# Substitutions in a nanobody against a ThiS family protein

The target, a ThiS family protein from unclassified Chloroflexota: MNVLVEFAGISRVLTGVRDLPFSLEPGTSYRDLIRQLGTRFPALVGQVITPDGDALIPENKIALNGRRMIQESEMDTFPCEGDRLVLMSILAGG

The starting nanobody: QVQLVESGGGSVQAGGSLRLSCAASGSTFSILAAGWFRQAPGKEREGVAALYPDFGETYYANSVKGRFTVSLDNAKNTVYLQMNSLKPEDTALYYCAALVRLLDSDDPGEEYYYWGQGTQVTVSA

Backbone model:
Amino acid sequence: MNVLVEFAGISRVLTGVRDLPFSLEPGTSYRDLIRQLGTRFPALVGQVITPDGDALIPENKIALNGRRMIQESEMDTFPCEGDRLVLMSILAGG
Amino acid sequence: QVQLVESGGGSVQAGGSLRLSCAASGSTFSILAAGWFRQAPGKEREGVAALYPDFGETYYANSVKGRFTVSLDNAKNTVYLQMNSLKPEDTALYYCAALVRLLDSDDPGEEYYYWGQGTQVTVSA
């Protein structure tokens, strides 16, 4: 399954890229994706992603297909093939 | 090209109020997200408040909930932070940040991130 992950704001600065396609194994949740993002881009951990690597620091958001934010209660749900996910980070954290 | 300029900082005694302003100017743009972060001497940066106009969502740090309010005047392209019941621990350099879409860029779908130079807030006991 393929999704497009886009980085906006601080996450763009920390990753150095606008966007990347991600190849996800079947059954990959948003929480699992956050873990993969932290592994792929260690600079996000502690700034955008929690130090444990399994959640967003609360001021940071994932926007789905330009329509809505993924809520904390939805982190164990799954993206779909072709989804566009924007990791929006406009505040410095630490 | 967008420039953010903060103003409204100053010195106030504990319990007082201040209103920070962040005027955005330059190219023609729409604001996708805007907010405030702060940094006190010897401390890490801390996100304070944000708003996401197209999603109807706001964020406030736990340390400021109920005391601070972030707002946006689209007509003036100005972001505000109303700070009430100020405490000495609110002393910091306050920065405005915005994520915008430039309407006159080479890539009109591209999002750009800007922040200002900061305005000092000092709260004495």
């Amino acid at each position: 399954m393929n999704v497009l992950v886009e980085f906006a704001g601080i996450s763009r600065v920390l990753t150095g890229v606008r966007d990347l396609p991600f190849s996800l194994e079947p059954g990959t949740s948003y929480r699992d994706l956050i873990r993969q993002l932290g592994t792929r881009f260690p600079a996000l951990v502690g700034q955008v992603i929690t130090p444990d690597g399994d959640a967003l620091i609360p001021e940071n958001k994932i926007a789905l297909n330009g329509r809505r934010m993924i809520q904390e209660s939805e982190m164990d749900t799954f993206p779909c093939e072709g989804d566009r996910l924007v990791l929006m980070s406009i505040l410095a954290g630490g | 090209q967008v420039q953010l300029v903060e103003s409204g900082g100053g010195s106030v005694q504990a319990g007082g109020s201040l209103r920070l302003s962040c005027a955005a100017s330059g190219s023609t743009f729409s604001i996708l997200a805007a907010g405030w972060f702060r940094q006190a001497p010897g401390k890490e940066r801390e996100g304070v408040a944000a708003l996401y106009p197209d999603f109807g969502e706001t964020y406030y740090a736990n340390s400021v909930k109920g005391r601070f309010t972030v707002s946006l005047d689209n007509a003036k392209n100005t972001v505000y932070l109303q700070m009430n019941s100020l405490k000495p621990e609110d002393t910091a350099l306050y920065y405005c940040a915005a994520l915008v879409r430039l309407l006159d860029s080479d890539d009109p779908g591209e999002e750009y991130y800007y922040w200002g130079q900061g305005t000092q807030v000092t709260v004495s006991a």

The site includes a hydrophobic stretch of target strand (Met88, Ile90, Leu91), with target Lys61, Met69, Arg12 and Arg18 also facing the binder. Numbering is sequential along each chain, and residues belong to the binder unless marked as the target's.

All structures, and all gains or losses in stability, are computed rather than measured. Each design is built on and compared with the parent, the best design so far.

## E57D and Y59F

Q: In CDR2, Glu57 touches target Met69 and hydrogen-bonds to target Gln71, while Tyr59 rests on target Pro58, Glu59 and Leu91. What do E57D and Y59F do?

A: The pair is predicted to stabilize the complex and becomes the parent. Phe59 keeps the ring's contacts, and the shorter Asp57 trades the hydrogen bond for a salt bridge with target Lys61, a plausible source of the gain.

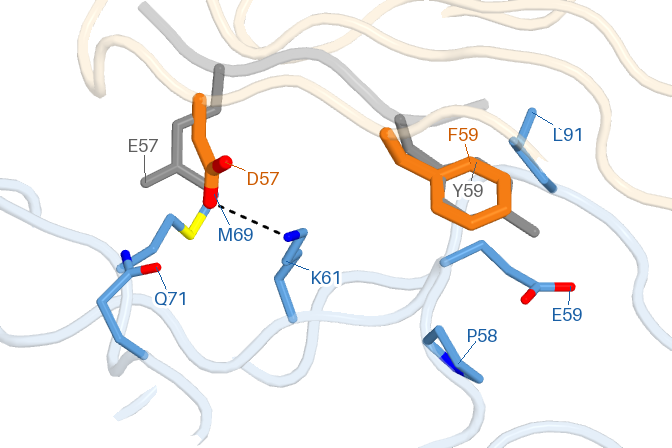
Y59F and E57D near target Pro58, Lys61 and Met69, with old side chains gray, new ones orange and target residues blue. Only one of the repeated predictions is pictured each time, with dashes for its possible hydrogen bonds; the text goes by what most predictions agree on, which may be fewer bonds.

## G35I and L99I

Q: Gly35 in CDR1 grazes target Ile90 and Leu91, and Leu99 in CDR3 lies against target Ala8, Met88 and Ile90. How do G35I and L99I fare?

A: They are predicted to destabilize the complex greatly. Ile35 gains packing, but Ile99 loses target Met88, and Ala33 and Ala50 lose hydrophobic contacts. The added bulk may displace its neighbors.

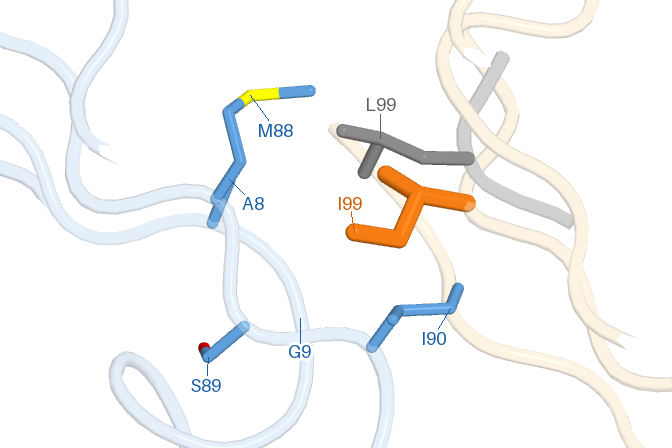
L99I beside target Ala8, Met88 and Ile90.

## F59S and Y113V

Q: Phe59 covers target Pro58, Glu59 and Leu91. Tyr113 in CDR3 covers target Gly9, Ile10 and Ile90, hydrogen-bonding to the last one's backbone. What follows from F59S and Y113V?

A: A large destabilization is predicted. Both smaller side chains only skim the target, and the hydrogen bond disappears, so lost ring packing probably contributes.

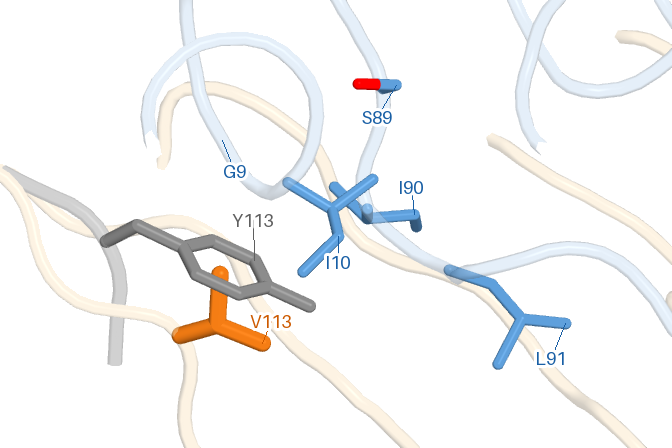
Y113V beside target Gly9, Ile10 and Ile90.

## D57E and R101N

Q: Asp57 pairs with target Lys61, while Arg101 in CDR3 sits near the like-charged target Arg84. What is the effect of D57E with R101N?

A: This design is predicted to destabilize the complex. Glu57 returns to target Gln71, and Asn101 makes no lasting contact. Losing the salt bridge may outweigh any relief from repulsion.

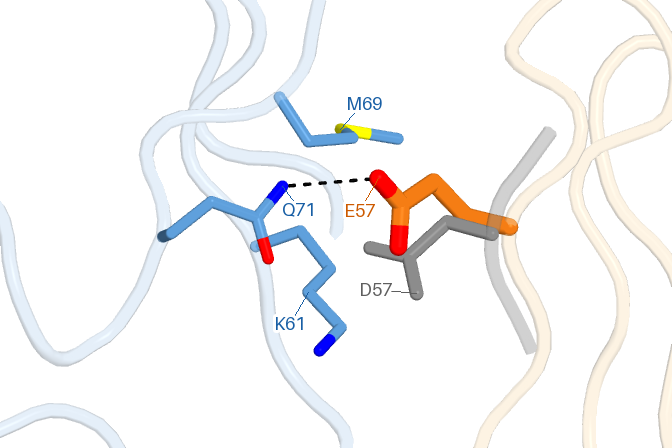
D57E among target Lys61, Met69 and Gln71.

## T58Y and F59A

Q: Thr58 brushes target Lys61, and Phe59 lies on target Pro58, Glu59 and Leu91. What happens with T58Y and F59A?

A: The prediction is a less stable complex. Ala59 reaches only target Glu59, and Tyr58 stays marginal, so a ring next door apparently cannot replace the one removed.

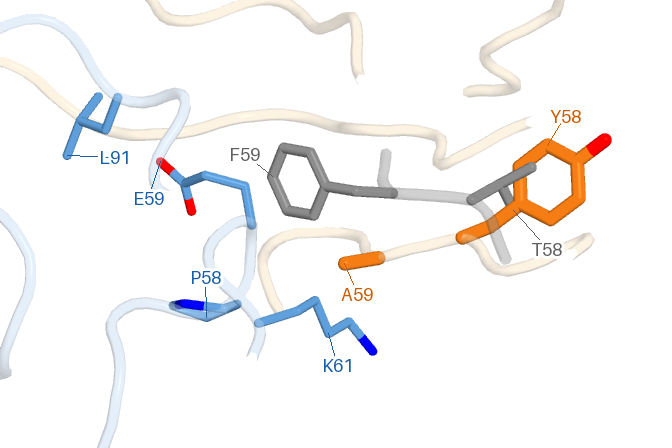
F59A and T58Y near target Pro58, Glu59, Lys61 and Leu91.

## A97L and L99M

Q: In CDR3, Ala97 scarcely meets target Ile90, while Leu99 contacts target Ala8, Met88 and Ile90. How does the complex respond to A97L and L99M?

A: It is predicted to be destabilized. Leu97 packs against target Ile90 and Leu91, but Met99 loses target Met88. Fit may matter more here than added hydrophobic surface.

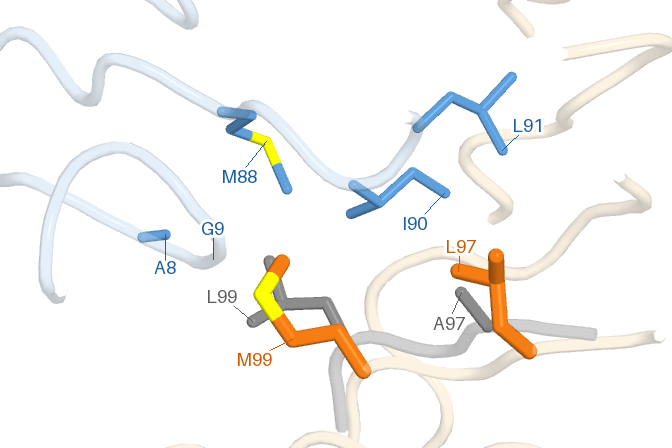
L99M and A97L near target Ala8, Met88, Ile90 and Leu91.

## Y52W and E110D

Q: Tyr52 in CDR2 touches target Lys61 and Met69 and hydrogen-bonds to the backbone of target Glu59. Glu110 in CDR3 forms salt bridges with target Arg12 and Arg18. What comes of Y52W and E110D?

A: Together they are predicted to stabilize the complex, and both are carried forward. Trp52 keeps the packing without the hydrogen bond, while Asp110 keeps the salt bridges but nears the like-charged target Glu6. The broader ring may help, though the contacts show no clear gain.

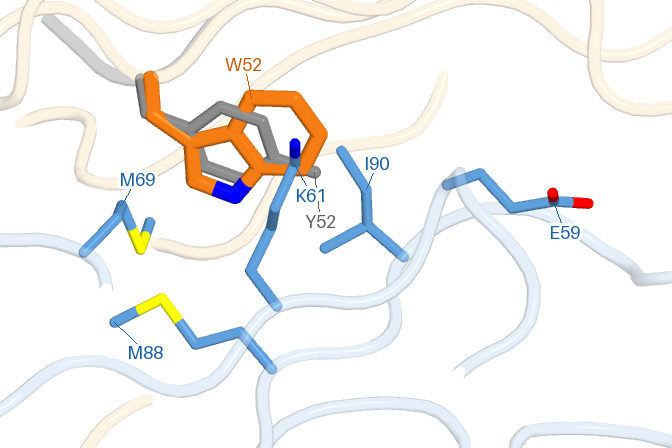
Y52W beside target Glu59, Lys61 and Met69.

## A34S, G56D, F59Y and G109D

Q: Ala34 grazes target Ile90, Gly56 has no stable contact, Phe59 covers target Pro58, Glu59 and Leu91, and Gly109 brushes target Arg18. What do A34S, G56D, F59Y and G109D do?

A: Stabilization is predicted, making this the parent. The contacts are essentially unchanged and do not explain the gain.

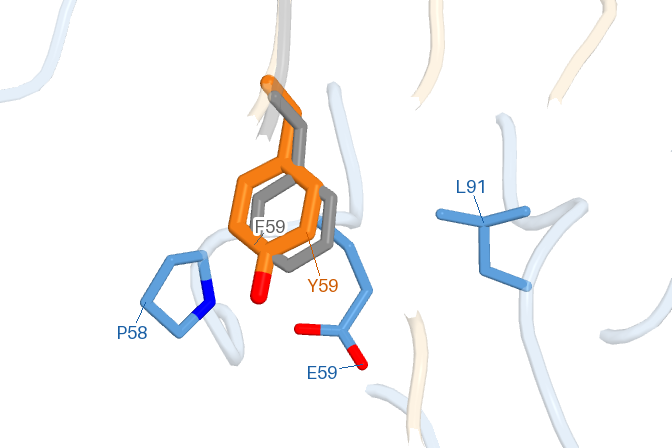
F59Y against target Pro58, Glu59 and Leu91.

## T58P, Y59R, L99G and Y113K

Q: Thr58 skims target Lys61, Tyr59 meets target Leu91, and Leu99 and Tyr113 share target Ile90. How do T58P, Y59R, L99G and Y113K fare?

A: They are predicted to destabilize the complex severely, and no reliable binding pose emerges. Replacing so much hydrophobic packing with charges and a glycine is a plausible cause.

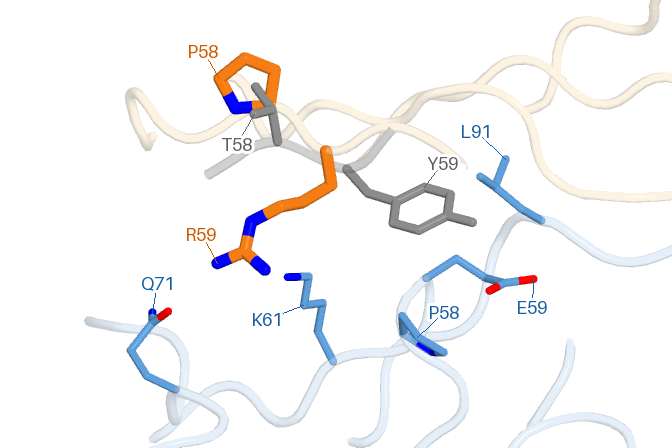
Y59R and T58P, laid onto the parent's pose, near target Pro58, Glu59, Lys61 and Leu91.

## S34E and Y59W

Q: Ser34 lightly touches target Ile90, and Tyr59 rests on target Pro58, Glu59 and Leu91. What results from S34E and Y59W?

A: The predicted destabilization is large. Both positions keep their contacts, but Ala50, Phe55 and Leu99 each lose one with the hydrophobic strand. Either larger side chain could be shifting the fit.

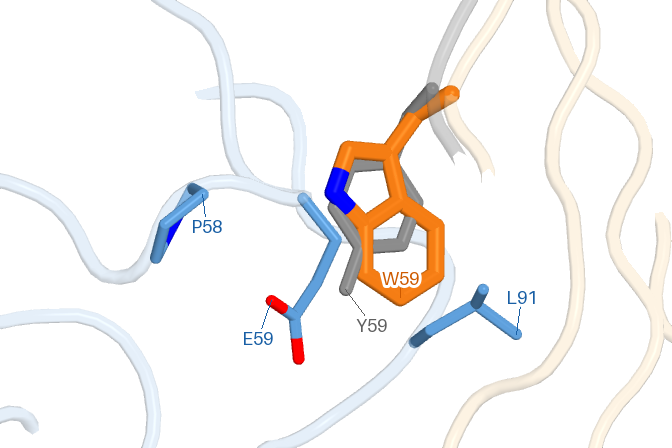
Y59W against target Pro58, Glu59 and Leu91.

## R101Q and Y113I

Q: Arg101 lies near target Arg84, and Tyr113 both packs on target Ile90 and hydrogen-bonds to its backbone. What about R101Q with Y113I?

A: The pair is predicted to destabilize the complex strongly. Gln101 has no persistent contact. Ile113 still touches target Ile10 and Ile90 but loses target Gly9 and the hydrogen bond, suggesting that hydrophobicity alone is insufficient.

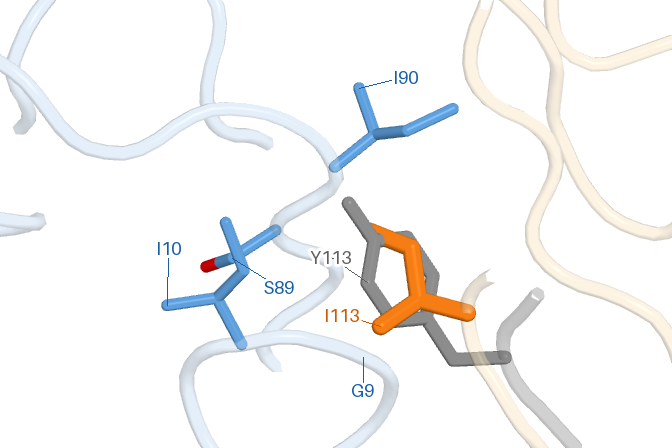
Y113I beside target Gly9, Ile10 and Ile90.

## F55Y and Y59N

Q: Phe55 in CDR2 nestles against target Ala63, Gly66 through Met69, and Met88. Tyr59 spans target Pro58, Glu59 and Leu91. What follows from F55Y and Y59N?

A: A far less stable complex is predicted. Tyr55 loses target Met88, and Asn59 holds only target Pro58, adding a hydrogen bond to its backbone. That bond seems a poor exchange for the lost packing.

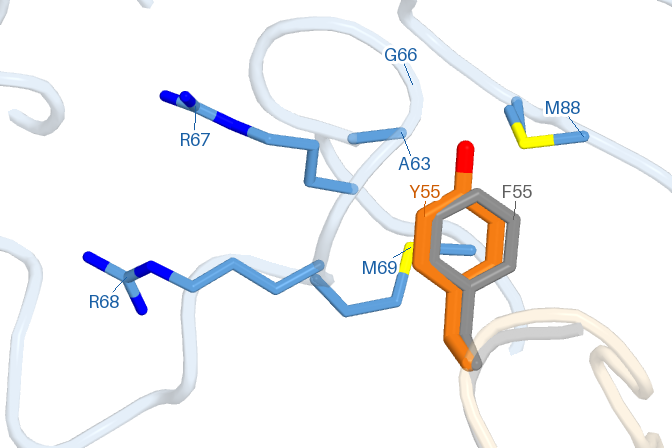
F55Y among target Ala63, Arg67, Met69 and Met88.

## F55L, Y59T, D110E and Y113Q

Q: Phe55, Tyr59 and Tyr113 touch target Met88, Leu91 and Ile90 respectively, while Asp110 pairs with target Arg12 and Arg18. What do F55L, Y59T, D110E and Y113Q do?

A: They are predicted to destabilize the complex greatly, leaving the pose uncertain. Removing the rings is the likelier cause, since Glu110 forms the same salt bridges in earlier parents.

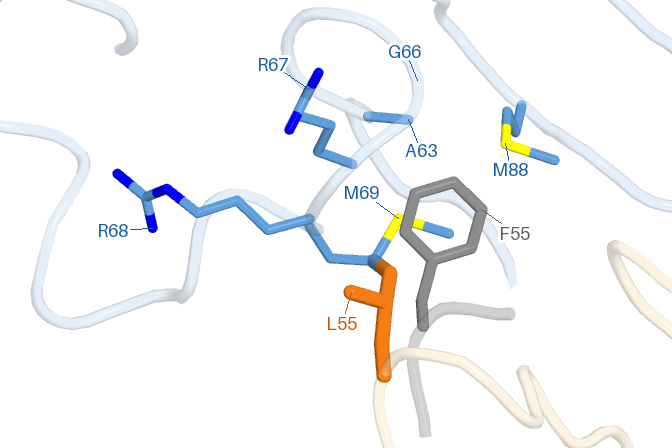
F55L among target Ala63, Arg67, Met69 and Met88.

## D107V and Y113W

Q: Asp107 in CDR3 forms a salt bridge with target Arg18, and Tyr113 lies over target Gly9, Ile10 and Ile90. How do D107V and Y113W fare?

A: Severe destabilization is predicted, with no dependable pose. Valine cannot form a salt bridge and tryptophan lacks tyrosine's hydroxyl, so either could be responsible.

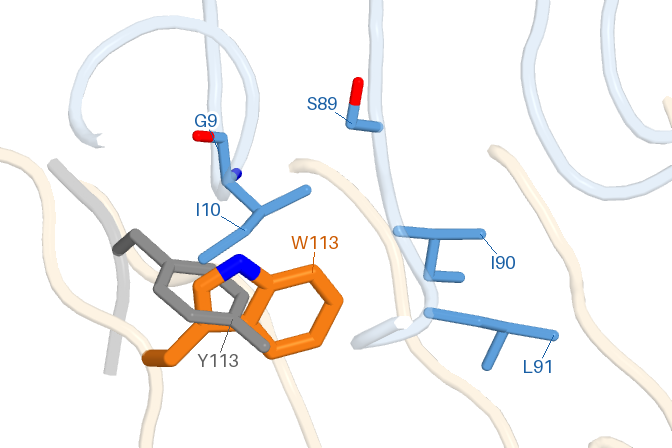
Y113W beside target Gly9, Ile10 and Ile90.

## S34D, F55I, Y59I and L99M

Q: Ser34 grazes target Ile90, Phe55 and Leu99 share target Met88, and Tyr59 meets target Leu91. What happens with S34D, F55I, Y59I and L99M?

A: The complex is predicted to be greatly destabilized, and the binder cannot be placed with confidence. Branched isoleucines may be poor stand-ins for flat rings.

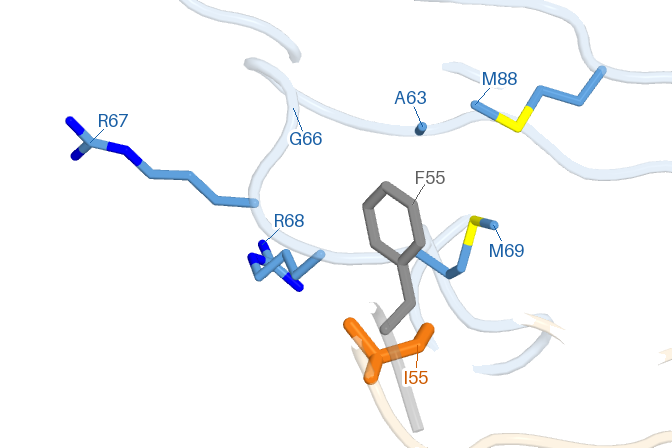
F55I, laid onto the parent's pose, among target Ala63, Arg67, Met69 and Met88.

## D57S and Y59F

Q: Asp57 pairs with target Lys61 and touches target Met69, while Tyr59 covers target Pro58, Glu59 and Leu91. What is the effect of D57S and Y59F?

A: They are predicted to destabilize the complex sharply. Ser57 hardly reaches either partner, whereas Phe59 keeps the ring's contacts. The lost salt bridge is the likelier cause, although neither substitution is tested alone.

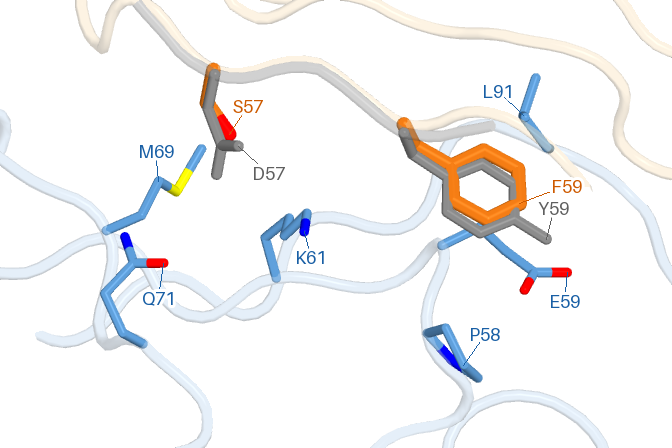
Y59F and D57S near target Pro58, Lys61, Met69 and Leu91.

## The final design and what the target favors

The best design carries A34S, Y52W, G56D, E57D, G109D and E110D, with position 59 back at tyrosine. Its interface is modelled confidently, and it is predicted to form a much more stable complex than the starting nanobody.

Its sequence: QVQLVESGGGSVQAGGSLRLSCAASGSTFSILASGWFRQAPGKEREGVAALWPDFDDTYYANSVKGRFTVSLDNAKNTVYLQMNSLKPEDTALYYCAALVRLLDSDDPDDEYYYWGQGTQVTVSA

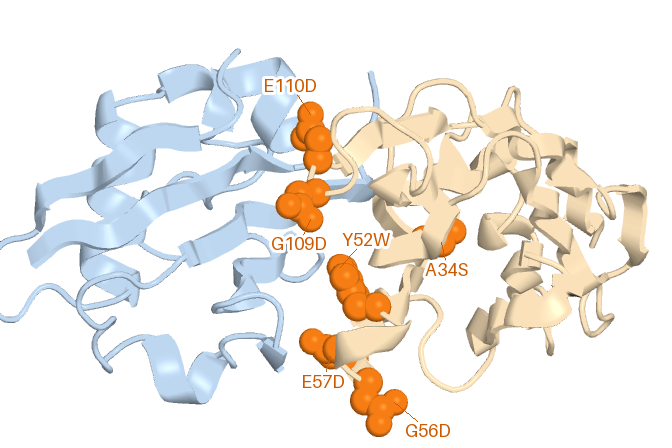
The whole final complex, with the target pale blue, the binder pale orange and side chains that differ from the start as orange spheres.

Because substitutions always come in groups, each preference is an inference. The predictions favor Phe55, Leu99, Tyr113 and a tyrosine or phenylalanine at 59 around target Met88, Ile90 and Leu91, with Trp52 against target Lys61 and Met69. They also favor acids facing the target's basic residues: a short Asp57 for Lys61, and Asp107, Asp110 and Glu111 for Arg12 and Arg18.

The predictions argue against shrinking the rings, enlarging those at 59 and 113, adding bulk at 34, 35 or 97, or giving up the salt bridges.